# Side-chain substitutions in a nanobody against a Cryobacterium N-acetyltransferase

A phenylalanine stands out on one helix of the N-acetyltransferase from Cryobacterium, a nonpolar ring among several acidic side chains. This helix and a strand near the amino terminus formed the site for a designed nanobody. All structures and binding effects described here were predicted by computer, and none was measured at the bench.

Target sequence: MAHEFAHEPDDRRYTLRVDGQLACIVDYAINGNIIALTRTYTQPPQRGHGYAAELVEFAVTDIEATTDYRIVSSCWYVSAWFERHPERTGLLAR

Starting nanobody: EVQLVESGGGLVQPGGSLRLSCAASGRTFDLLFMAWFRQAPGQEREFVAGIYVEKGPTLYADSVRGRFTNSRDNSKNTLYLQMNSLRAEDTAVYYCAAKEYTDGSYSLGESGMDYWGQGTLVTVSS

Predicted starting complex, target first:
Amino acid sequence: MAHEFAHEPDDRRYTLRVDGQLACIVDYAINGNIIALTRTYTQPPQRGHGYAAELVEFAVTDIEATTDYRIVSSCWYVSAWFERHPERTGLLAR
Amino acid sequence: EVQLVESGGGLVQPGGSLRLSCAASGRTFDLLFMAWFRQAPGQEREFVAGIYVEKGPTLYADSVRGRFTNSRDNSKNTLYLQMNSLRAEDTAVYYCAAKEYTDGSYSLGESGMDYWGQGTLVTVSS
Repeated sequence: MAHEFAHEPDDRRYTLRVDGQLACIVDYAINGNIIALTRTYTQPPQRGHGYAAELVEFAVTDIEATTDYRIVSSCWYVSAWFERHPERTGLLAR
Repeated sequence: EVQLVESGGGLVQPGGSLRLSCAASGRTFDLLFMAWFRQAPGQEREFVAGIYVEKGPTLYADSVRGRFTNSRDNSKNTLYLQMNSLRAEDTAVYYCAAKEYTDGSYSLGESGMDYWGQGTLVTVSS
């Protein structure tokens, strides 16, 4: 199973494709030095495999590595993800 | 152009440790990401571990998390993979790969890598 993580800035999203099929997206919006993660969506046939957690980890790590943006969680799934990963909460708004 | 040369492969017992090296040369200033992939016989090449070159955060495949450590020596442009608690399932040819910076869409999977080394064989056998 080939998991391909991608950043698609023209569409303001991060994606996970599994065996070439779009499985999961994380949408974002940028305002100043803030990047808000606004929506997490997993395609119905692809649910139950942990894909959303994998993609949020990729997105958060990519934002950390390539920007100075402060992350704002505007999605219940992303908020829950940060609760499970408290070592990453330095990336959130204070 | 960037050239990548892996070393450090060999035969090791289960539970043992091995450290792989990838020496990068050429125009390494423009790299976004360096990574290790591996390919077992009869299988597709899979992501193992990667590191963002400038700021240094790392990503790991779930199958190696906690056992493998990715690190980079900036002064020598060398990527390392410390492999601990090795298992028979870790037997593969290990490849170093790198991705150039881009301001557009990019993938950090196999198809998104711009440069590849020739590979180094790791065999885990009792």

Residues are numbered sequentially along each chain, not by an antibody scheme.

In the starting model, the binder's CDR2 loop lay against the helix. Its Tyr52 hydrogen-bonded to target Asp62, Lys55 formed a salt bridge with target Asp68, and Pro57 and Leu59 rested on the helix surface. In CDR3, Tyr106 and Leu108 paired their backbones with those of target His7 and Phe5. Each variant was made from the working design, the best obtained up to that point, and compared with it.

## Alanine in place of Tyr106

Introducing alanine in place of Tyr106 greatly lowered the binder's predicted affinity. The tyrosine had lain against target His7 and hydrogen-bonded to target Asp62, bridging strand and helix. A methyl group cannot span that gap, which may explain why the variant could not be placed reliably on the target. Tyrosine was retained.

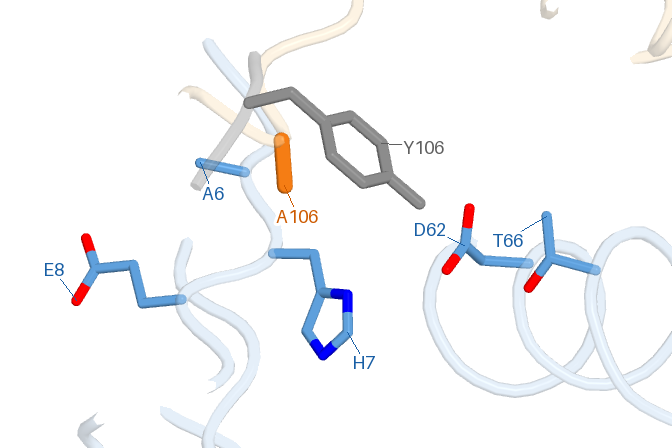
Alanine (new side chain, orange) in place of Tyr106 (old side chain, gray), overlaid on the earlier pose, with target residues including His7 and Asp62 in blue. Throughout, dashed lines are the polar contacts of just the one model drawn; a bond that most other predictions lack is treated as absent in the text.

## Glycine in place of Lys55, threonine in place of Pro57 and arginine in place of Ser105

Judged against the working design, the variant with Gly55, Thr57 and Arg105 had a far looser predicted hold. Glycine gave up the lysine's salt bridge to target Asp68 and its hydrogen bond to the target Thr67 backbone. Threonine kept the proline's contact with target Thr61 but lost those with Glu64 and Ala65. Arginine gained a salt bridge to target Glu8, but the CDR2 losses apparently outweighed it, and the combination was discarded.

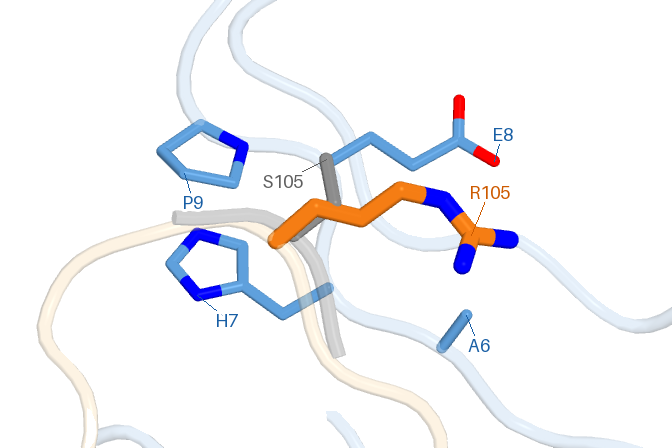
Arginine in place of Ser105, with target Ala6, His7, Glu8 and Pro9.

## Arginine in place of Ser105 alone

With only arginine in place of Ser105, the computed strength of binding grew. Serine had merely grazed target His7, Glu8 and Pro9, whereas the longer, positive side chain lay against Glu8 and formed a salt bridge. That gain seemed to offset two approaches between like charges, Arg105 to target Arg17 and Lys55 to target Arg94. The result also pointed to the CDR2 pair as the source of the preceding loss. This variant became the working design.

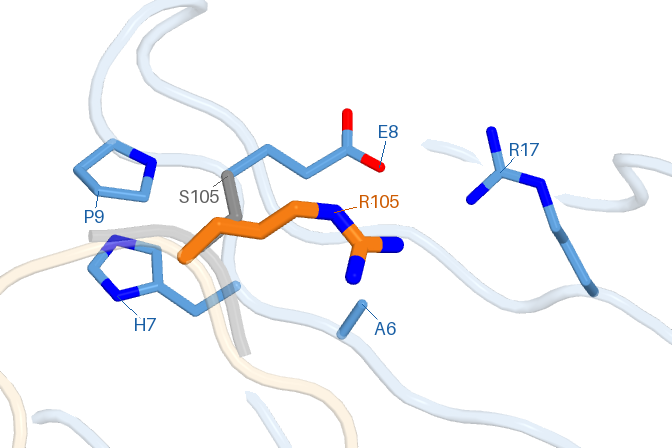
Arginine in place of Ser105, with target residues including Glu8, Pro9 and Arg17.

## Glycine in place of Leu108

Glycine in place of Leu108 was predicted to leave the binder much less able to bind. Leucine had nestled against target Phe5 and Phe58 while its backbone bonded to Phe5. Glycine offers these rings no side chain and makes the backbone more flexible, and no dependable binding arrangement emerged. Leucine stayed.

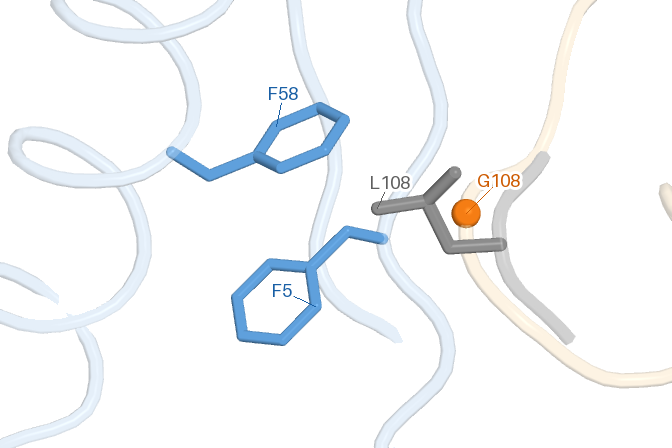
Glycine in place of Leu108, with target Phe5 and Phe58.

## Tyrosine in place of Gly104

Tyrosine in place of Gly104 gave a binder expected to be looser than the working design. Like the glycine, the ring only brushed target Pro9. Elsewhere in CDR3, Ser111 gained a hydrogen bond to target Glu4, while Ser107 lost its packing against target Ala6. The added bulk may have shifted the loop for little return, and glycine was kept.

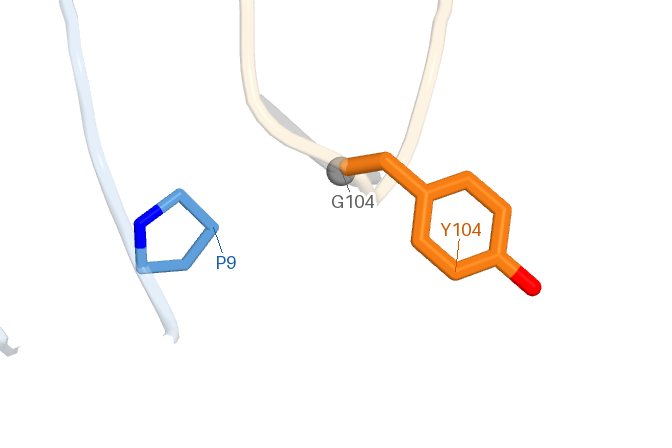
Tyrosine in place of Gly104, with target Pro9.

## Asparagine in place of Ser111

Asparagine in place of Ser111 was, by prediction, a probable wash. This CDR3 serine made only marginal contact with target Glu4 in the working design, and asparagine found no lasting partner, so little appeared to be at stake. The substitution was not adopted.

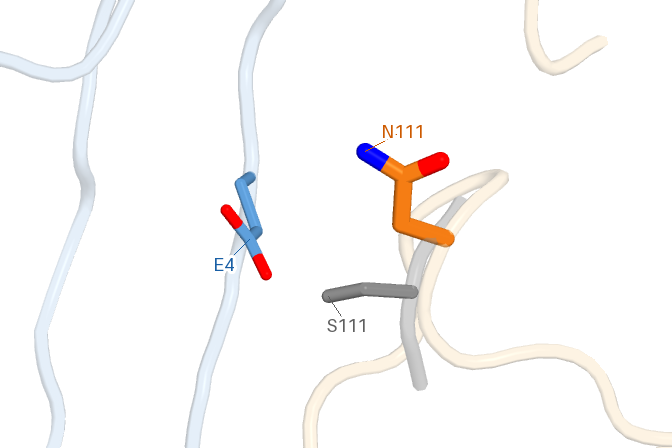
Asparagine in place of Ser111, with target Glu4.

## Serine in place of Pro57 and glycines in place of Arg105 and Ser107

Introducing Ser57, Gly105 and Gly107 together lowered the predicted affinity. Ser57 traded the proline's packing for a hydrogen bond to target Glu64. The glycines, however, removed the salt bridge to target Glu8 and the hydrogen bond to target Glu4, leaving only glancing contacts at both positions. A weaker grip on the strand was a plausible cause, although the three effects could not be separated. The working design was unchanged.

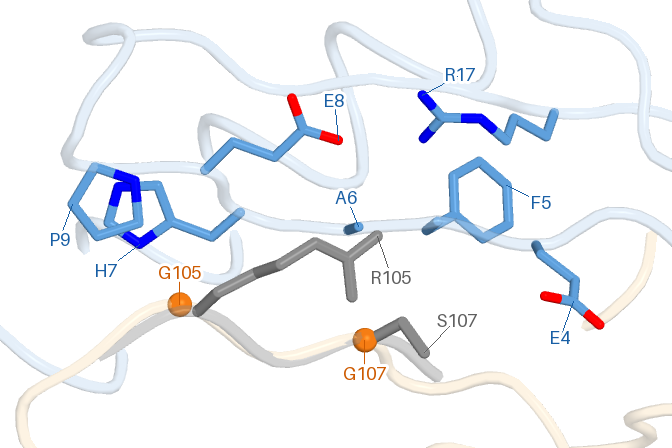
Glycines in place of Arg105 and Ser107, with target Glu4 through Pro9 and Arg17.

## Arginine in place of Leu59

With arginine in place of Leu59, the modelled hold was neither firmer nor looser. Leucine had touched target Glu57, Phe58 and Thr61, and arginine kept only Phe58. Meanwhile, Ser111 gained a hydrogen bond to target Glu4, and framework Glu44 and Asp62 no longer sat close to target Asp19 and Glu54. Lost packing and relieved repulsion may have roughly cancelled. Leucine was retained.

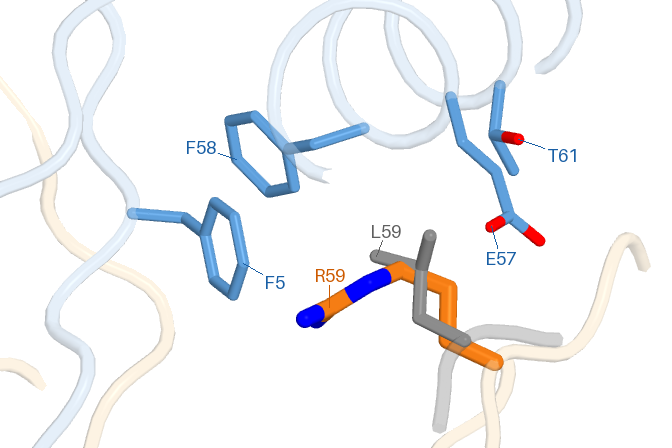
Arginine in place of Leu59, with target Phe5, Glu57, Phe58 and Thr61.

## Asparagine in place of Pro57

For the variant with asparagine in place of Pro57, the predicted strength of binding grew. Asparagine preserved the packing against target Glu64 and Ala65 and added a hydrogen bond to Glu64, which proline cannot donate. The earlier serine had supplied such a bond without the packing, so doing both probably helped. Binder Glu44 also lost its close approach to target Asp19. Asn57 joined Arg105 in the working design.

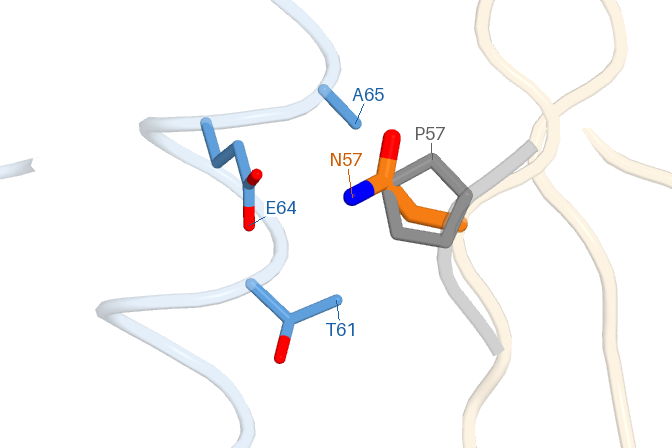
Asparagine in place of Pro57, with target Thr61, Glu64 and Ala65.

## Leucine in place of Lys99, valine in place of Tyr101 and phenylalanine in place of Met113

Together, Leu99, Val101 and Phe113 were predicted to leave the binder better able to bind. None of these CDR3 positions touched the target consistently before or after, and Ser107 and Leu108 lost packing against target Ala6 and Phe5, respectively. The contacts therefore did not explain the gain. The new residues may have supported the loop's shape from within, but none could be credited individually. All three were carried forward.

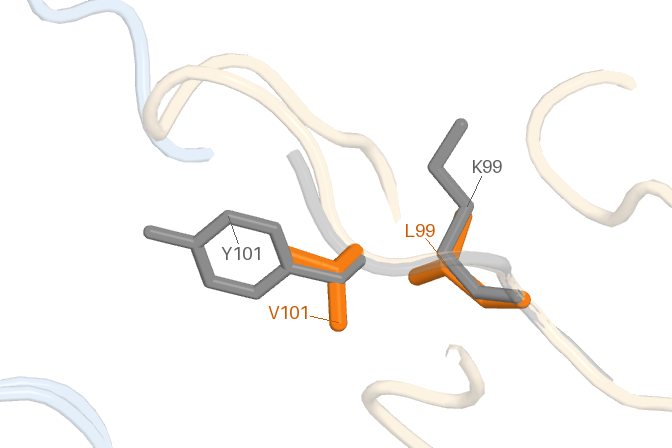
Leucine in place of Lys99 and valine in place of Tyr101, with no target residue near enough to be drawn.

## Leucine in place of Gly104

Leucine in place of Gly104 yielded a binder computed to be looser than the working design. By this stage the glycine backbone hydrogen-bonded to target His7. Leucine lost that bond and scarcely reached target Pro9. As with tyrosine, a large side chain seemed to disfavor a loop conformation available to glycine, which remained in place.

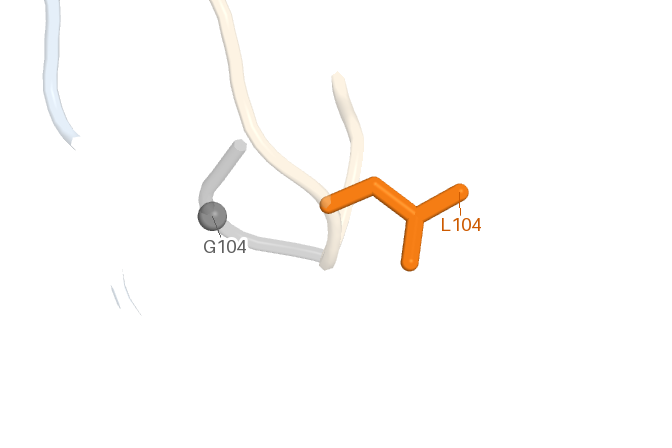
Leucine in place of Gly104, with the old binder overlaid on the new pose and no target residue near enough to be drawn.

## Phenylalanine in place of Leu32 and aspartates in place of Asn57 and Ser107

For Phe32, Asp57 and Asp107 together, the prediction was a severe impairment. Leu32, in CDR1, had only skimmed target Thr66, but Asn57 and Ser107 had hydrogen-bonded to target Glu64 and Glu4. Each aspartate would thus face another negative charge. Repulsion was a reasonable inference, though there was no trustworthy model of the complex in which to check it. The variant was discarded.

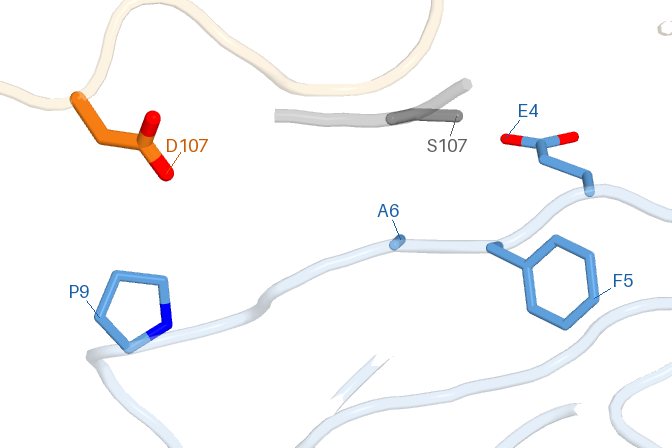
Aspartate in place of Ser107, overlaid on the earlier pose, with target Glu4, Phe5, Ala6 and Pro9.

## Aspartate in place of Ser107 alone

Introducing only aspartate in place of Ser107 sharply lowered the predicted affinity. The serine's hydrogen bond and packing with target Glu4 gave way to contact with target Ala6, and binder Lys55 came near the like charge of target Arg94. A hydroxyl can donate a hydrogen bond to glutamate, whereas a carboxylate presumably repelled it. This substitution alone sufficed for a large loss, leaving the effects of Phe32 and Asp57 unresolved. Serine stayed.

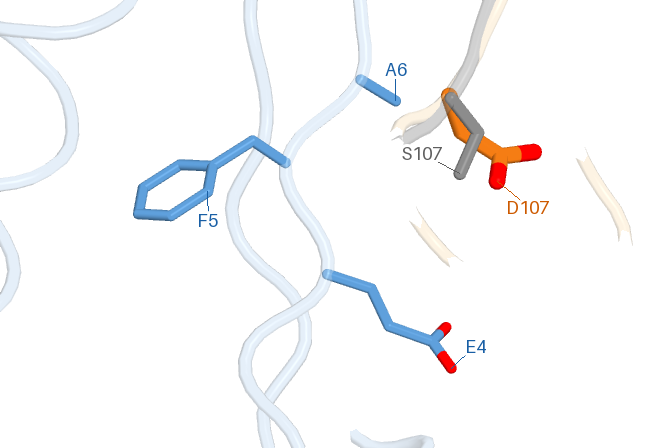
Aspartate in place of Ser107, with target Glu4, Phe5 and Ala6.

## Glycine in place of Arg105

Judged against the working design, the variant with glycine in place of Arg105 had a far looser predicted hold. No convincing placement on the target was found. In the working design, the arginine now rested against target Pro9 without its earlier salt bridge to Glu8, so charge pairing was unlikely to be its whole value. Packing and a less flexible backbone may also have mattered. Arginine was kept.

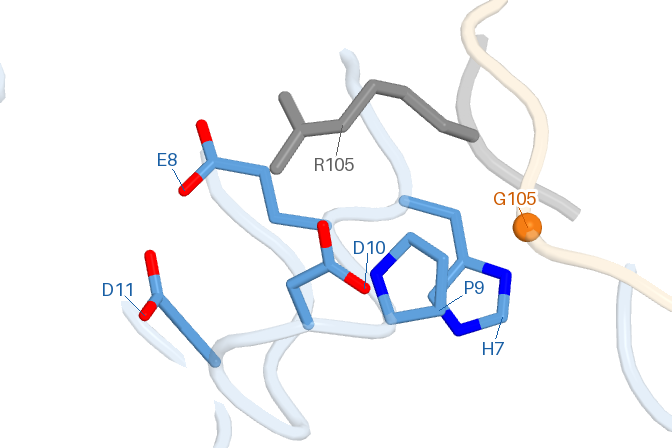
Glycine in place of Arg105, with target His7, Glu8, Pro9, Asp10 and Asp11.

## Asparagine in place of Tyr52, histidine in place of Asn57 and lysine in place of Arg105

For the variant with Asn52, His57 and Lys105, the computed strength of binding shrank greatly. Tyr52 had covered target Thr61, Asp62, Ala65 and Thr66, a surface that the short asparagine probably could not span. The contacts of Asn57 with target Glu64 and of Arg105 with target Pro9 were also at risk. With three changes and an uncertain binding geometry, no single cause could be assigned. None was adopted.

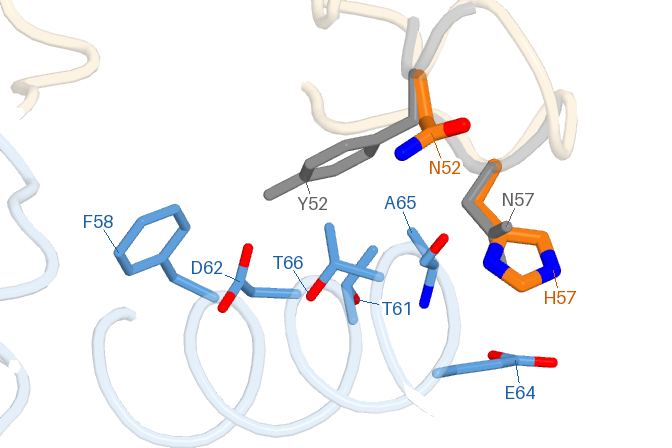
Asparagine in place of Tyr52 and histidine in place of Asn57, overlaid on the earlier pose, with target residues including Thr61, Asp62, Glu64 and Ala65.

## Phenylalanine in place of Asp103

Phenylalanine in place of Asp103 gave a binder expected to be on par with the working design. Both side chains made only slight contact with target Pro9. This CDR3 position apparently lay too near the edge of the interface for even so large a chemical change to register. Aspartate remained.

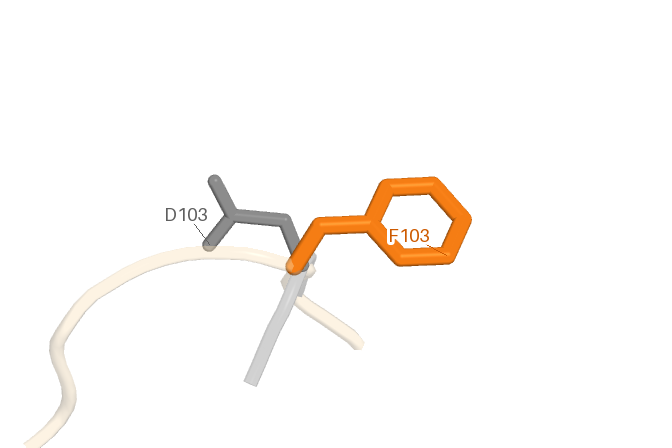
Phenylalanine in place of Asp103, with no target residue near enough to be drawn.

## Valine in place of Tyr106

Valine in place of Tyr106 was predicted to impair binding. It preserved the backbone hydrogen bond to target His7, but lost the ring's packing against target His7, Phe58 and Asp62, along with the hydrogen bond to Asp62. Like the alanine variant, it suggested that backbone pairing could not make up for a side chain that reached the helix. Tyrosine was retained.

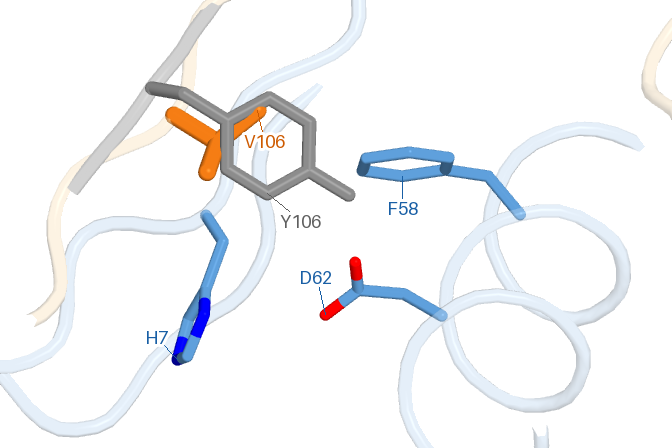
Valine in place of Tyr106, with target His7, Phe58 and Asp62.

## Glycine in place of Leu108, revisited

In the current working design, glycine in place of Leu108 again brought a large predicted impairment. Leucine no longer packed against target Phe5, but it still bonded to that residue's backbone and lay against target Phe58. Without it, the binder once more had no well-defined position, suggesting that the intervening substitutions had not made this anchor dispensable. Leucine stayed.

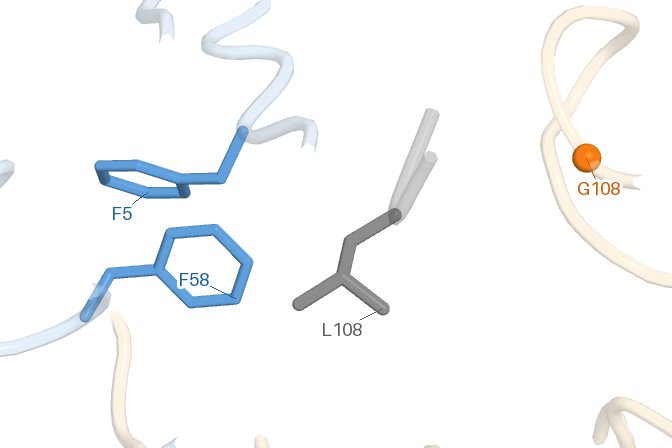
Glycine in place of Leu108, overlaid on the earlier pose, with target Phe5 and Phe58.

## The resulting design

The best design overall carried asparagine in place of Pro57, leucine in place of Lys99, valine in place of Tyr101, arginine in place of Ser105 and phenylalanine in place of Met113. It was predicted to bind far better than the starting nanobody, and its interface was modelled with confidence.

Final sequence: EVQLVESGGGLVQPGGSLRLSCAASGRTFDLLFMAWFRQAPGQEREFVAGIYVEKGNTLYADSVRGRFTNSRDNSKNTLYLQMNSLRAEDTAVYYCAALEVTDGRYSLGESGFDYWGQGTLVTVSS

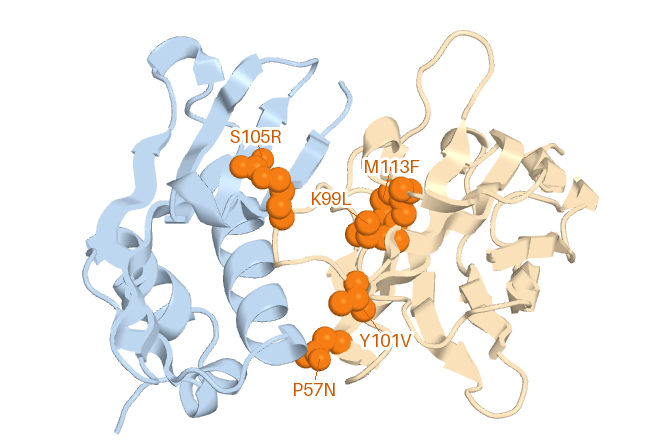
The whole final complex, with the target in pale blue, the binder in pale orange and the side chains that differ from the start as orange spheres.

## What this target wants from a binder

The predictions favored a CDR3 that paired its backbone with the target strand while extending side chains to the helix. That meant tyrosine at binder position 106, reaching target Asp62, and a nonpolar leucine at 108, against target Phe58. Around these anchors they favored glycine at 104, arginine at 105 and a small, neutral hydrogen-bond donor at 107, facing target Glu4. Leu99, Val101 and Phe113 helped as a group, without steady contact with the target.

In CDR2, the predictions favored asparagine at 57, which both packed against and bonded to target Glu64. The aromatic Tyr52 and positive Lys55 also appeared worth keeping, although neither was changed alone. Binder positions 59, 103 and 111 tolerated the one replacement tried at each, without benefit. The changes to avoid were trimming the side chains at 105, 106 or 108, adding bulk at 104, and placing a negative charge at 107, opposite this acidic surface.